We begin with a minibinder of 82 residues that lays two helices against a largely helical surface of its target, the flagellar protein FliS from Rhodobacterales.

Here is the target sequence, which may be one domain of the protein: MSLHLARQTYKRAAQTDDALPADPHAVIGVALAELHSALGTLAAAAELRRPLPPRSMTLALSSIYLLQSSLDFERGGEIATSLFQVYEYCREQVAVAFRDKGEGADGLARATEFIATLREAWQSMDARGAAG

And here is the starting design: SEEEKKRSARKFIRAGLRLLRAFLREFLRRGSVDDEPAERFAENIRRQIEKDIEEAGLSEEEAEEYFRMYDEILERYRRARR

Backbone model:
Amino acid sequence: MSLHLARQTYKRAAQTDDALPADPHAVIGVALAELHSALGTLAAAAELRRPLPPRSMTLALSSIYLLQSSLDFERGGEIATSLFQVYEYCREQVAVAFRDKGEGADGLARATEFIATLREAWQSMDARGAAG
Amino acid sequence: SEEEKKRSARKFIRAGLRLLRAFLREFLRRGSVDDEPAERFAENIRRQIEKDIEEAGLSEEEAEEYFRMYDEILERYRRARR
């Protein structure tokens, strides 16, 4: 995923000097990785009808909050709105699974796969250098 | 409820289609020679839509509409790619 899309869709981090550039692509990538991992753990627990790990619940909800609060709706427009709705879906599926693990397992699995798809696209555009 | 499940799935599918359009537009703007990442992203989105339709029990008529939208987005990308 290019730095241009990140700068267009998410709020630009404050820049100080060349040694400490705020890179929204890297920051969002980390948040997506954390969300993906947390949702996957919750989905597995829900599928097995086991207690949802509190740490994973916290990580999922805080990652969702970070991703949603970082959106720049003025510059990102419809893209930012669409991402907000995807993250809203993720939050809803966590809530469903918290109420009823059996009901929520499928939704958590779908959310996990979508975040994986988004994360792969986010990372793979940068990884496809010409050198090979 | 079942109706809430369908409503959530429809919102999720539409958001996915909007993201597909936006990301393919970004791939075009970058002018990358390799289109594999864009095509793989599109395939993953299609697979997700298929799962959402099946799991929510959306009608065949709705499914046809979503895949028509998907096909139009992907065809526009491929045409512009040339």
């Amino acid at each position: 995923m290019s730095l241009h899309l990140a700068r267009q869709t998410y709020k630009r981090a404050a820049q100080t000097d060349d040694a400490l550039p705020a890179d929204p692509h890297a920051v969002i990538g980390v948040a997506l990785a954390e969300l993906h991992s947390a949702l996957g753990t919750l989905a597995a627990a829900a599928e097995l009808r086991r207690p949802l790990p509190p740490r994973s619940m916290t990580l999922a909800l805080s990652s969702i909050y970070l991703l949603q609060s970082s959106l720049d709706f003025e510059r990102g427009g419809e893209i930012a709105t669409s991402l907000f709705q995807v993250y809203e879906y993720c939050r809803e599926q966590v809530a469903v699974a918290f109420r009823d693990k059996g009901e929520g397992a499928d939704g958590l699995a779908r959310a996990t796969e979508f975040i994986a798809t988004l994360r792969e696209a986010w990372q793979s555009m940068d990884a496809r250098g010409a050198a090979g | 409820s079942e109706e809430e499940k369908k409503r959530s799935a429809r919102k999720f599918i539409r958001a996915g289609l909007r993201l597909l359009r936006a990301f393919l537009r970004e791939f075009l703007r970058r002018g990358s020679v390799d289109d594999e990442p864009a095509e793989r992203f599109a395939e993953n989105i299609r697979r997700q839509i298929e799962k959402d339709i099946e799991e929510a029990g959306l009608s065949e008529e709705e499914a046809e509409e979503y895949f028509r939208m998907y096909d139009e987005i992907l065809e526009r990308y491929r045409r512009a790619r040339r």

On the binder's first helix, F12, L19 and F23 cover a hydrophobic stretch that includes the target's V86, F114 and L118, while binder F27 rests on target M125. On the second helix, F41 and I45 add nonpolar contacts, and R40, K51 and D52 form salt bridges with the target's E120, E113 and R110, respectively.

All the structures and binding effects we discuss are computed, with none measured. Each candidate is built on the running best, initially this starting design. Substitutions are always in the binder, and I will say whenever a residue belongs to the target.

R40→Q is expected to weaken binding greatly. The arginine, on the second helix, lies against target E120 and pairs with its charge. Glutamine is polar but neutral, and the variant cannot be placed on the target with confidence, which suggests that the salt bridge matters.

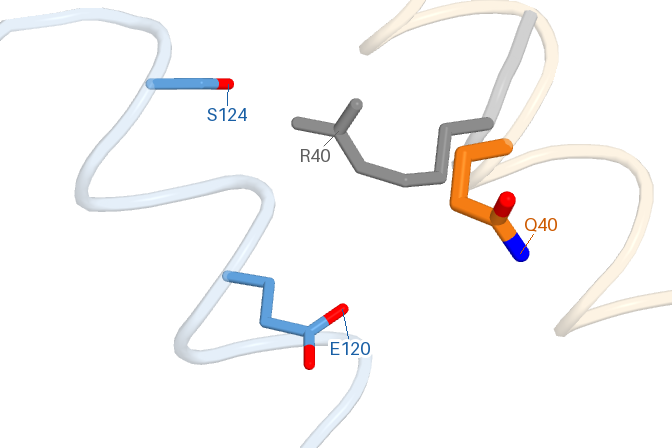
R40→Q near target E120 and S124, with the old side chain in gray, the new one in orange and the target's residues in blue. Here and below, any dashes link polar atoms that lie close in one sampled model; the discussion ignores those that don't recur across predictions.

The F12→Y/E55→K change seems to hurt predicted binding. Y12 gives up target V86 and hydrogen-bonds to the backbone of target R110. K55 gains a salt bridge with target D106, but puts a positive charge beside target R110, the glutamate's former partner. Either trade could be responsible.

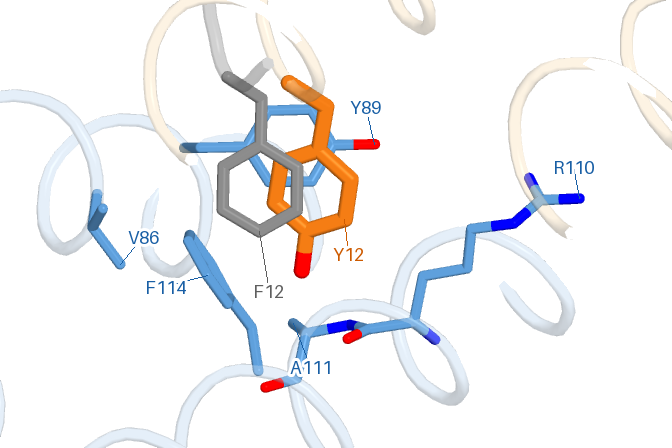
F12→Y among target V86, Y89, R110 and F114.

One would expect the F27→L/N44→T variant to bind far more weakly than the running best. F27 sits on target M125, while N44 touches target T117 and hydrogen-bonds to target E120. Both replacements have less reach, which may be the trouble, but there is no reliable pose in which to check.

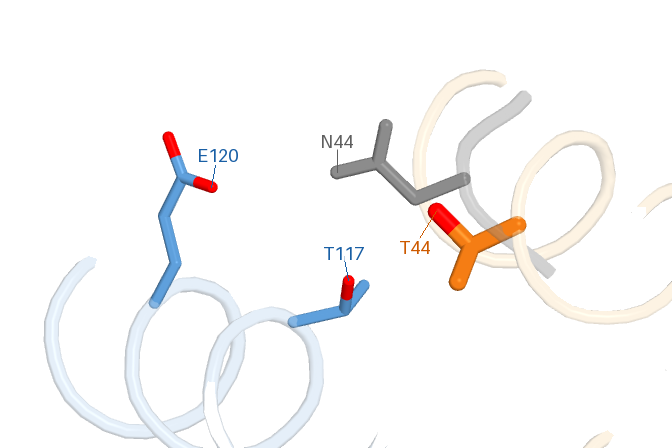
N44→T beside target T117 and E120.

Between the running best and A15→T/D34→W, the better predicted binder is the running best, by far. A15, on the first helix, only grazes target S82, Q85 and V86, and D34, in a loop, hardly reaches target R128. Added bulk may fit poorly at either site, though the variant's placement is too uncertain to say.

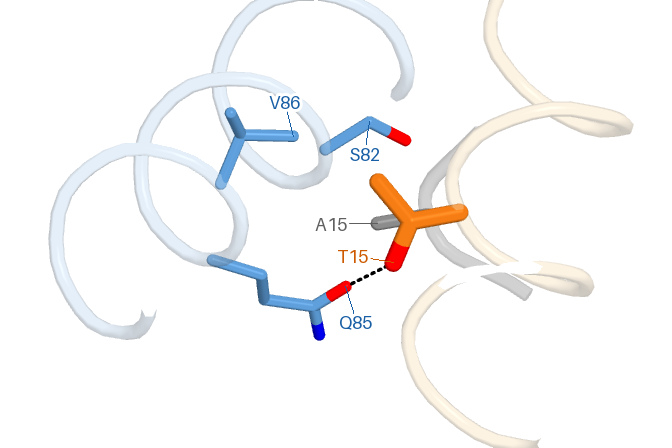
A15→T facing target S82, Q85 and V86.

F12→T/L19→A against the running best: much weaker, as modelled. Both original side chains lean on target F114, with L19 also covering target S82 and L83. Shrinking them together probably removes too much hydrophobic surface from the middle of the interface, and no convincing complex emerges.

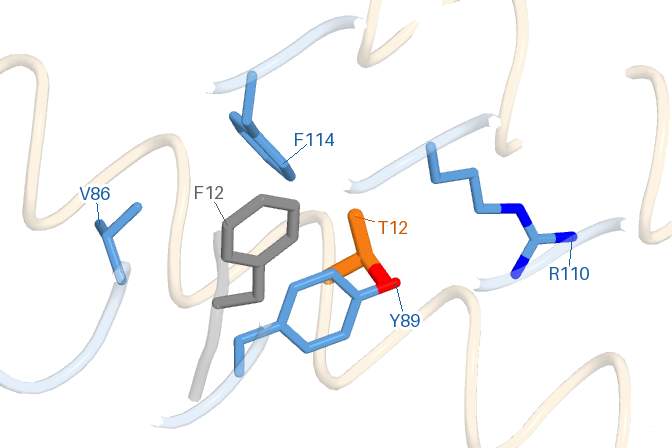
F12→T with target V86, Y89, R110 and F114.

N44→H/Q48→A is expected to weaken binding sharply. Alanine cannot reproduce the hydrogen bond from Q48 to the backbone of target R110, and histidine changes the shape presented to target T117 and E120. Without a trustworthy pose, we cannot tell what either new residue does.

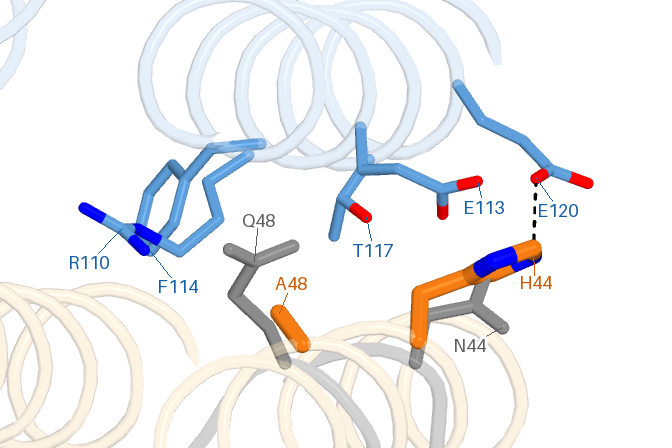
N44→H/Q48→A along target R110, E113, F114, T117 and E120.

The R40→E change seems to hurt badly in the prediction. It puts a negative charge where arginine pairs with target E120, and the binder's position becomes uncertain. Since neutral glutamine also fares poorly, the simplest inference is that losing the arginine's attraction is costly even without any repulsion.

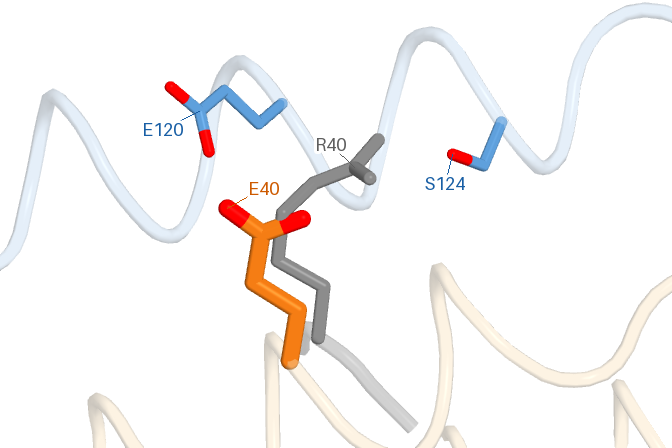
R40→E near target E120 and S124.

One would expect F23→Y/R29→Y to bind more weakly than the running best. F23 nestles among target L5, L118 and A121, and R29 rests on target H4. A tyrosine hydroxyl may be unwelcome in the nonpolar surroundings of position 23, but with two substitutions and no dependable pose, that remains a guess.

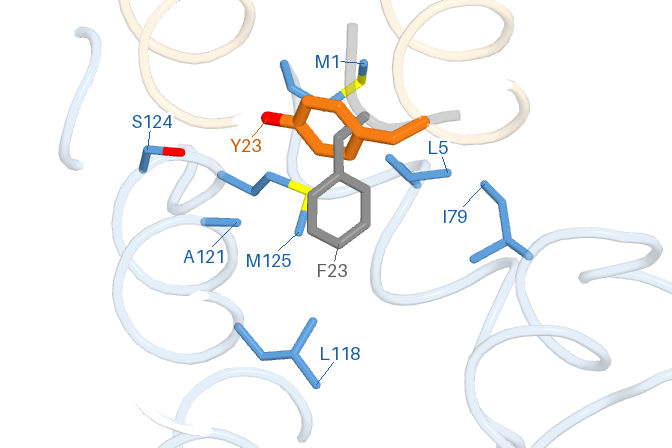
F23→Y amid target L5, I79, L118, A121 and M125.

Of the running best and the F27→W/D52→E variant, the better predicted binder is the variant, by a wide margin. The larger ring of W27 keeps target M125 and extends to target A121. E52, one carbon longer than aspartate, keeps the salt bridge with target R110 and now also touches and hydrogen-bonds to target Y89. Extra reach plausibly helps, although we cannot divide the credit. Both substitutions go forward in the new running best.

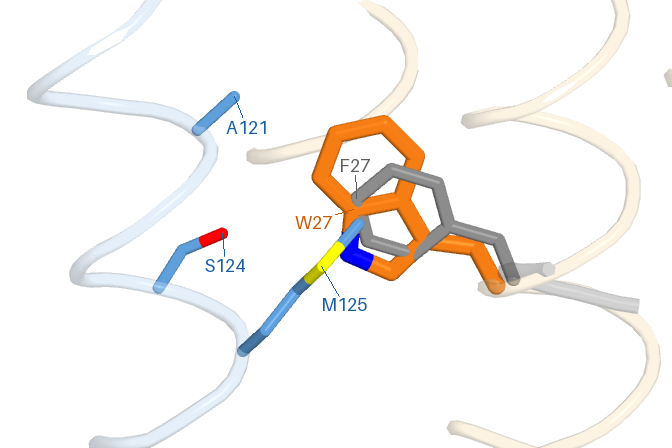
F27→W against target A121, S124 and M125.

R29→L against the running best: stronger, by prediction. In the running best, this first-helix arginine touches target H4 and hydrogen-bonds to target S2, whereas leucine makes no lasting contact, so the local picture does not explain the gain. Elsewhere, R18 recovers a hydrogen bond to target Q85 and E52 settles against target R110, perhaps reflecting a small shift in the fit. We carry L29 forward.

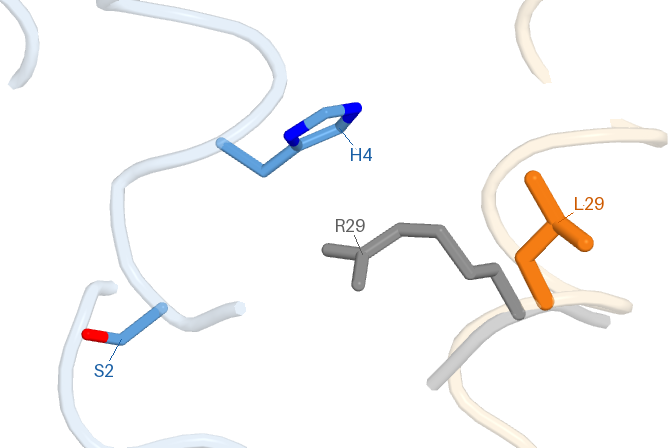
R29→L beside target S2 and H4.

W27→M/R30→K is expected to weaken binding severely. In the running best, W27 and R30 both press on target M125 from the end of the first helix. Methionine is still hydrophobic and lysine still positive, yet neither holds a steady contact with the target. Shape and size may matter here as well as chemical class.

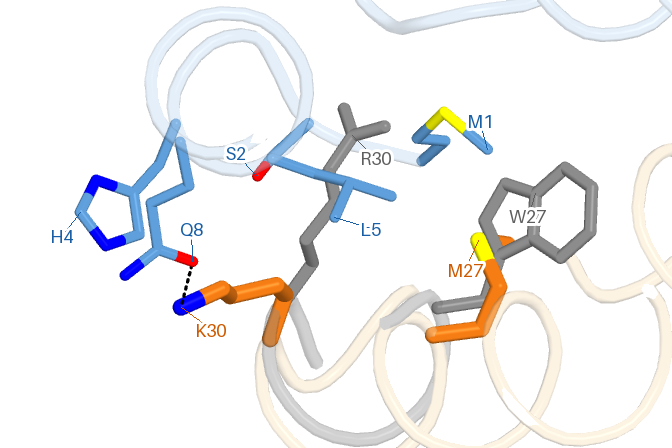
W27→M/R30→K with target M1, S2, H4, L5 and Q8, the old binder laid onto the new pose.

The F23→M/E26→N change seems to hurt modelled binding. F23 spans target L5, L118, A121 and M125, and of these methionine keeps only the last. N26 loses the glutamate's contacts with target L5 and M125. Both new residues touch target I79 instead, which apparently does not make up the loss.

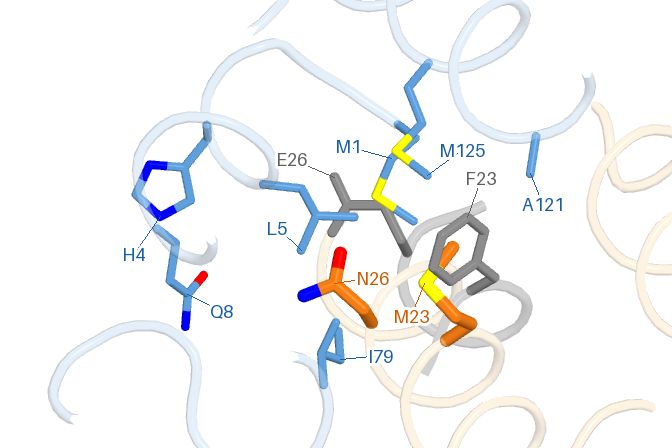
F23→M/E26→N among target L5, I79, A121 and M125.

One would expect W27→S/R30→I to bind much less tightly than the running best. The small serine loses the tryptophan's hold on target A121 and M125, and isoleucine only brushes that methionine. Changing this pair again uncovers the same patch, though we still cannot separate the two positions.

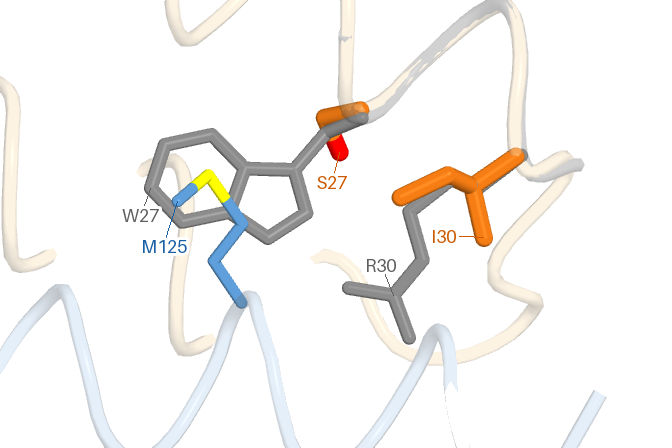
W27→S/R30→I near target M125, the old binder superimposed on the new pose.

Between the running best and F23→E/K51→M, the prediction strongly prefers the running best. Glutamate brings a charge to the hydrophobic site around target L5 and L118, while methionine removes the charge that pairs with target E113. Either could be costly, and the variant has no well-defined position on the target.

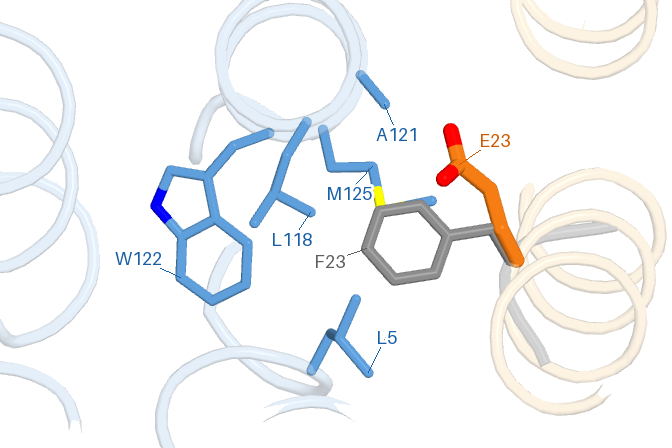
F23→E with target L5, L118, A121, W122 and M125, the variant laid onto the earlier design's pose.

A15→V against the running best: far weaker, as computed. Alanine now fits against target S82. Valine meets target Q85 instead, and R18 loses its hydrogen bond to that same residue. Because this substitution comes alone, it gives us better grounds to infer that position 15 has little room for a branched side chain.

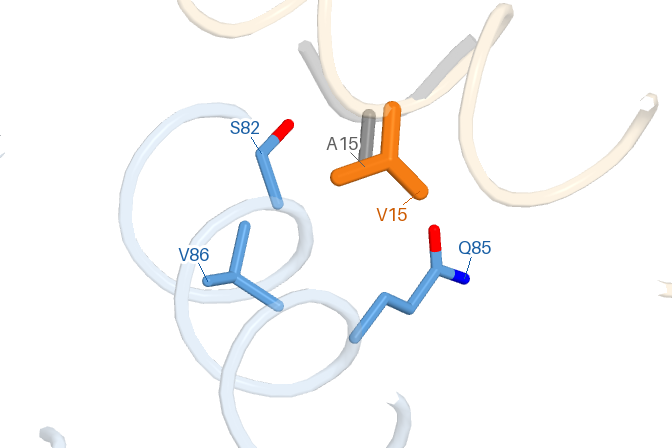
A15→V facing target S82, Q85 and V86.

R18→H/K51→W is expected to weaken binding a great deal. R18 lies along target E78 and hydrogen-bonds to target Q85, while the shorter histidine merely skims the surface. W51 does rest on target R110 and E113, but it cannot replace the lysine's salt bridge. The lost polar interactions may outweigh the new packing.

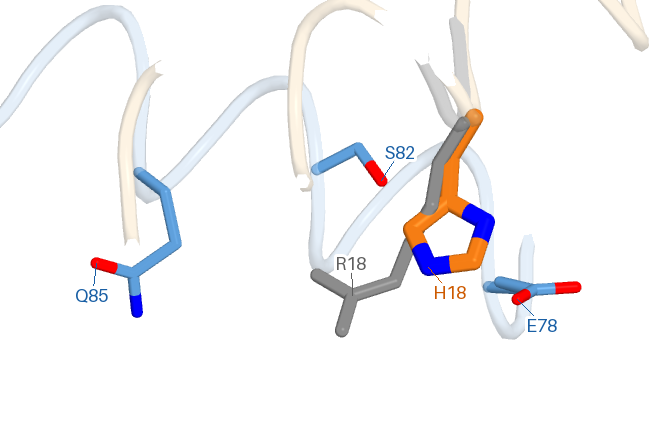
R18→H beside target E78, S82 and Q85.

The S8→D/I45→A change seems to hurt predicted binding heavily. Early in the first helix, S8 hydrogen-bonds to target E92, and aspartate turns that into a meeting of negative charges. On the second helix, alanine loses the isoleucine's contact with target F114. Repulsion and lost packing are both plausible causes.

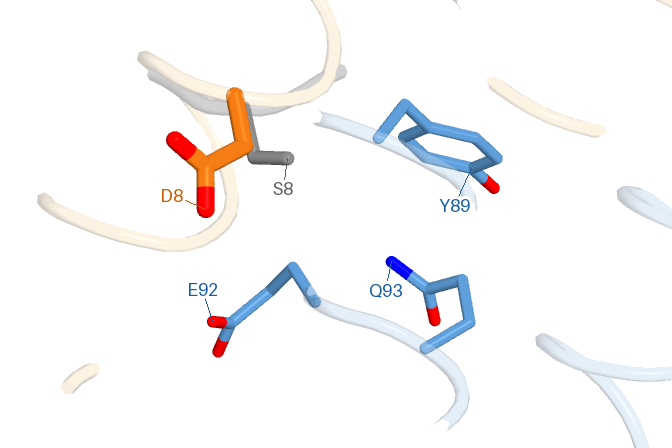
S8→D near target Y89, E92 and Q93.

One would expect F41→A/E52→D to bind far more weakly than the running best. Alanine removes the ring that covers target T117 and A121, and aspartate shortens the side chain that reaches target Y89. No credible pose results. The starting design does dock with D52, so I suspect the missing ring, but this candidate does not isolate it.

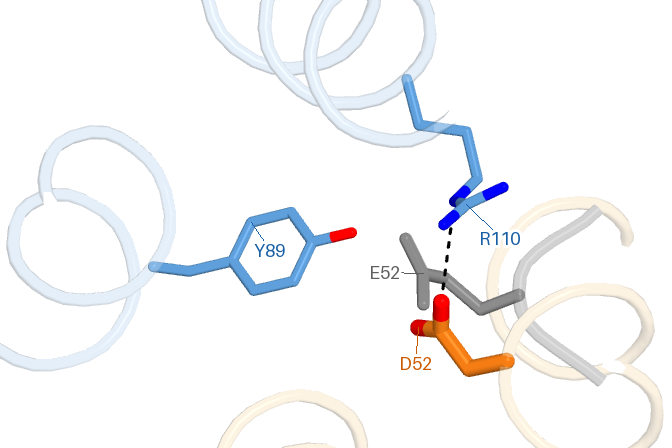
E52→D with target Y89 and R110.

Of the running best and the G16→I/E55→F variant, the better predicted binder is the variant. G16, on the first helix, has no steady contact, whereas isoleucine reaches target F114. F55 gives up a salt bridge with target R110, but lies against both that residue and target D106, without the glutamate's repulsion from the latter. Added packing and relief of that repulsion may both contribute, and both substitutions are kept.

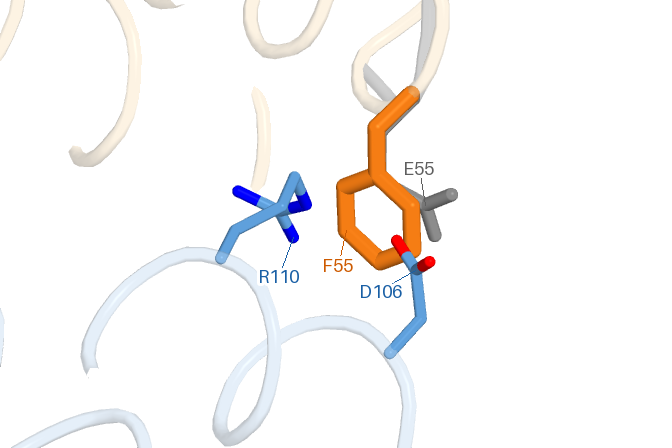
E55→F beside target D106 and R110.

That gives us the best design overall, carrying G16→I/F27→W/R29→L/D52→E/E55→F. It is predicted to bind far better than the starting design, and its interface is modelled with confidence.

Here is its sequence: SEEEKKRSARKFIRAILRLLRAFLREWLLRGSVDDEPAERFAENIRRQIEKEIEFAGLSEEEAEEYFRMYDEILERYRRARR

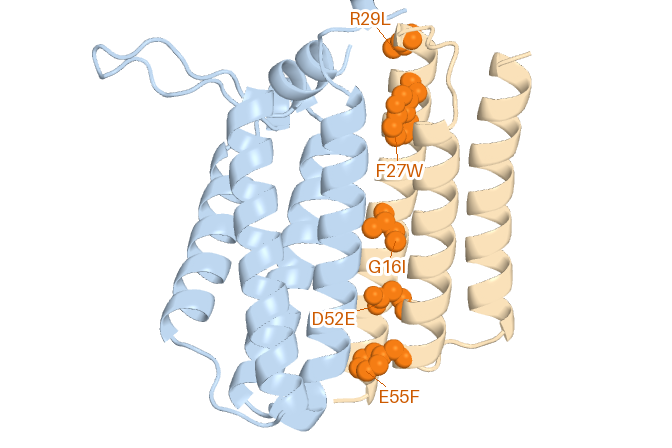
The whole final complex, with the target in pale blue, the binder in pale orange and the side chains that differ from the start as orange spheres.

So what does this target want from a binder? The predictions favor a well-filled hydrophobic center, with F12, I16, L19 and I45 gathered around target F114. They favor aromatic rings at binder positions 23, 27 and 41, covering the target's T117, L118, A121 and M125, with R30 also resting on that methionine. Position 15, opposite target S82, does best as a small alanine.

Around that center, they favor polar side chains of suitable charge and length. The clearest case is R40 opposite target E120. The best design also pairs K51 with target E113, R18 with target E78 and Q85, S8 with target E92, and E52 with target Y89 and R110, while Q48 hydrogen-bonds to the backbone of that arginine. Some polar contacts are dispensable: leucine is preferred to arginine at position 29, and phenylalanine is accommodated at position 55, where the target presents opposite charges side by side.

Most substitutions come in pairs, so the evidence for individual positions is firmest at 15, 29 and 40. With that caution, the predictions advise against shrinking the hydrophobic side chains, making position 23 polar, crowding position 15, or facing the target's glutamates with acidic residues.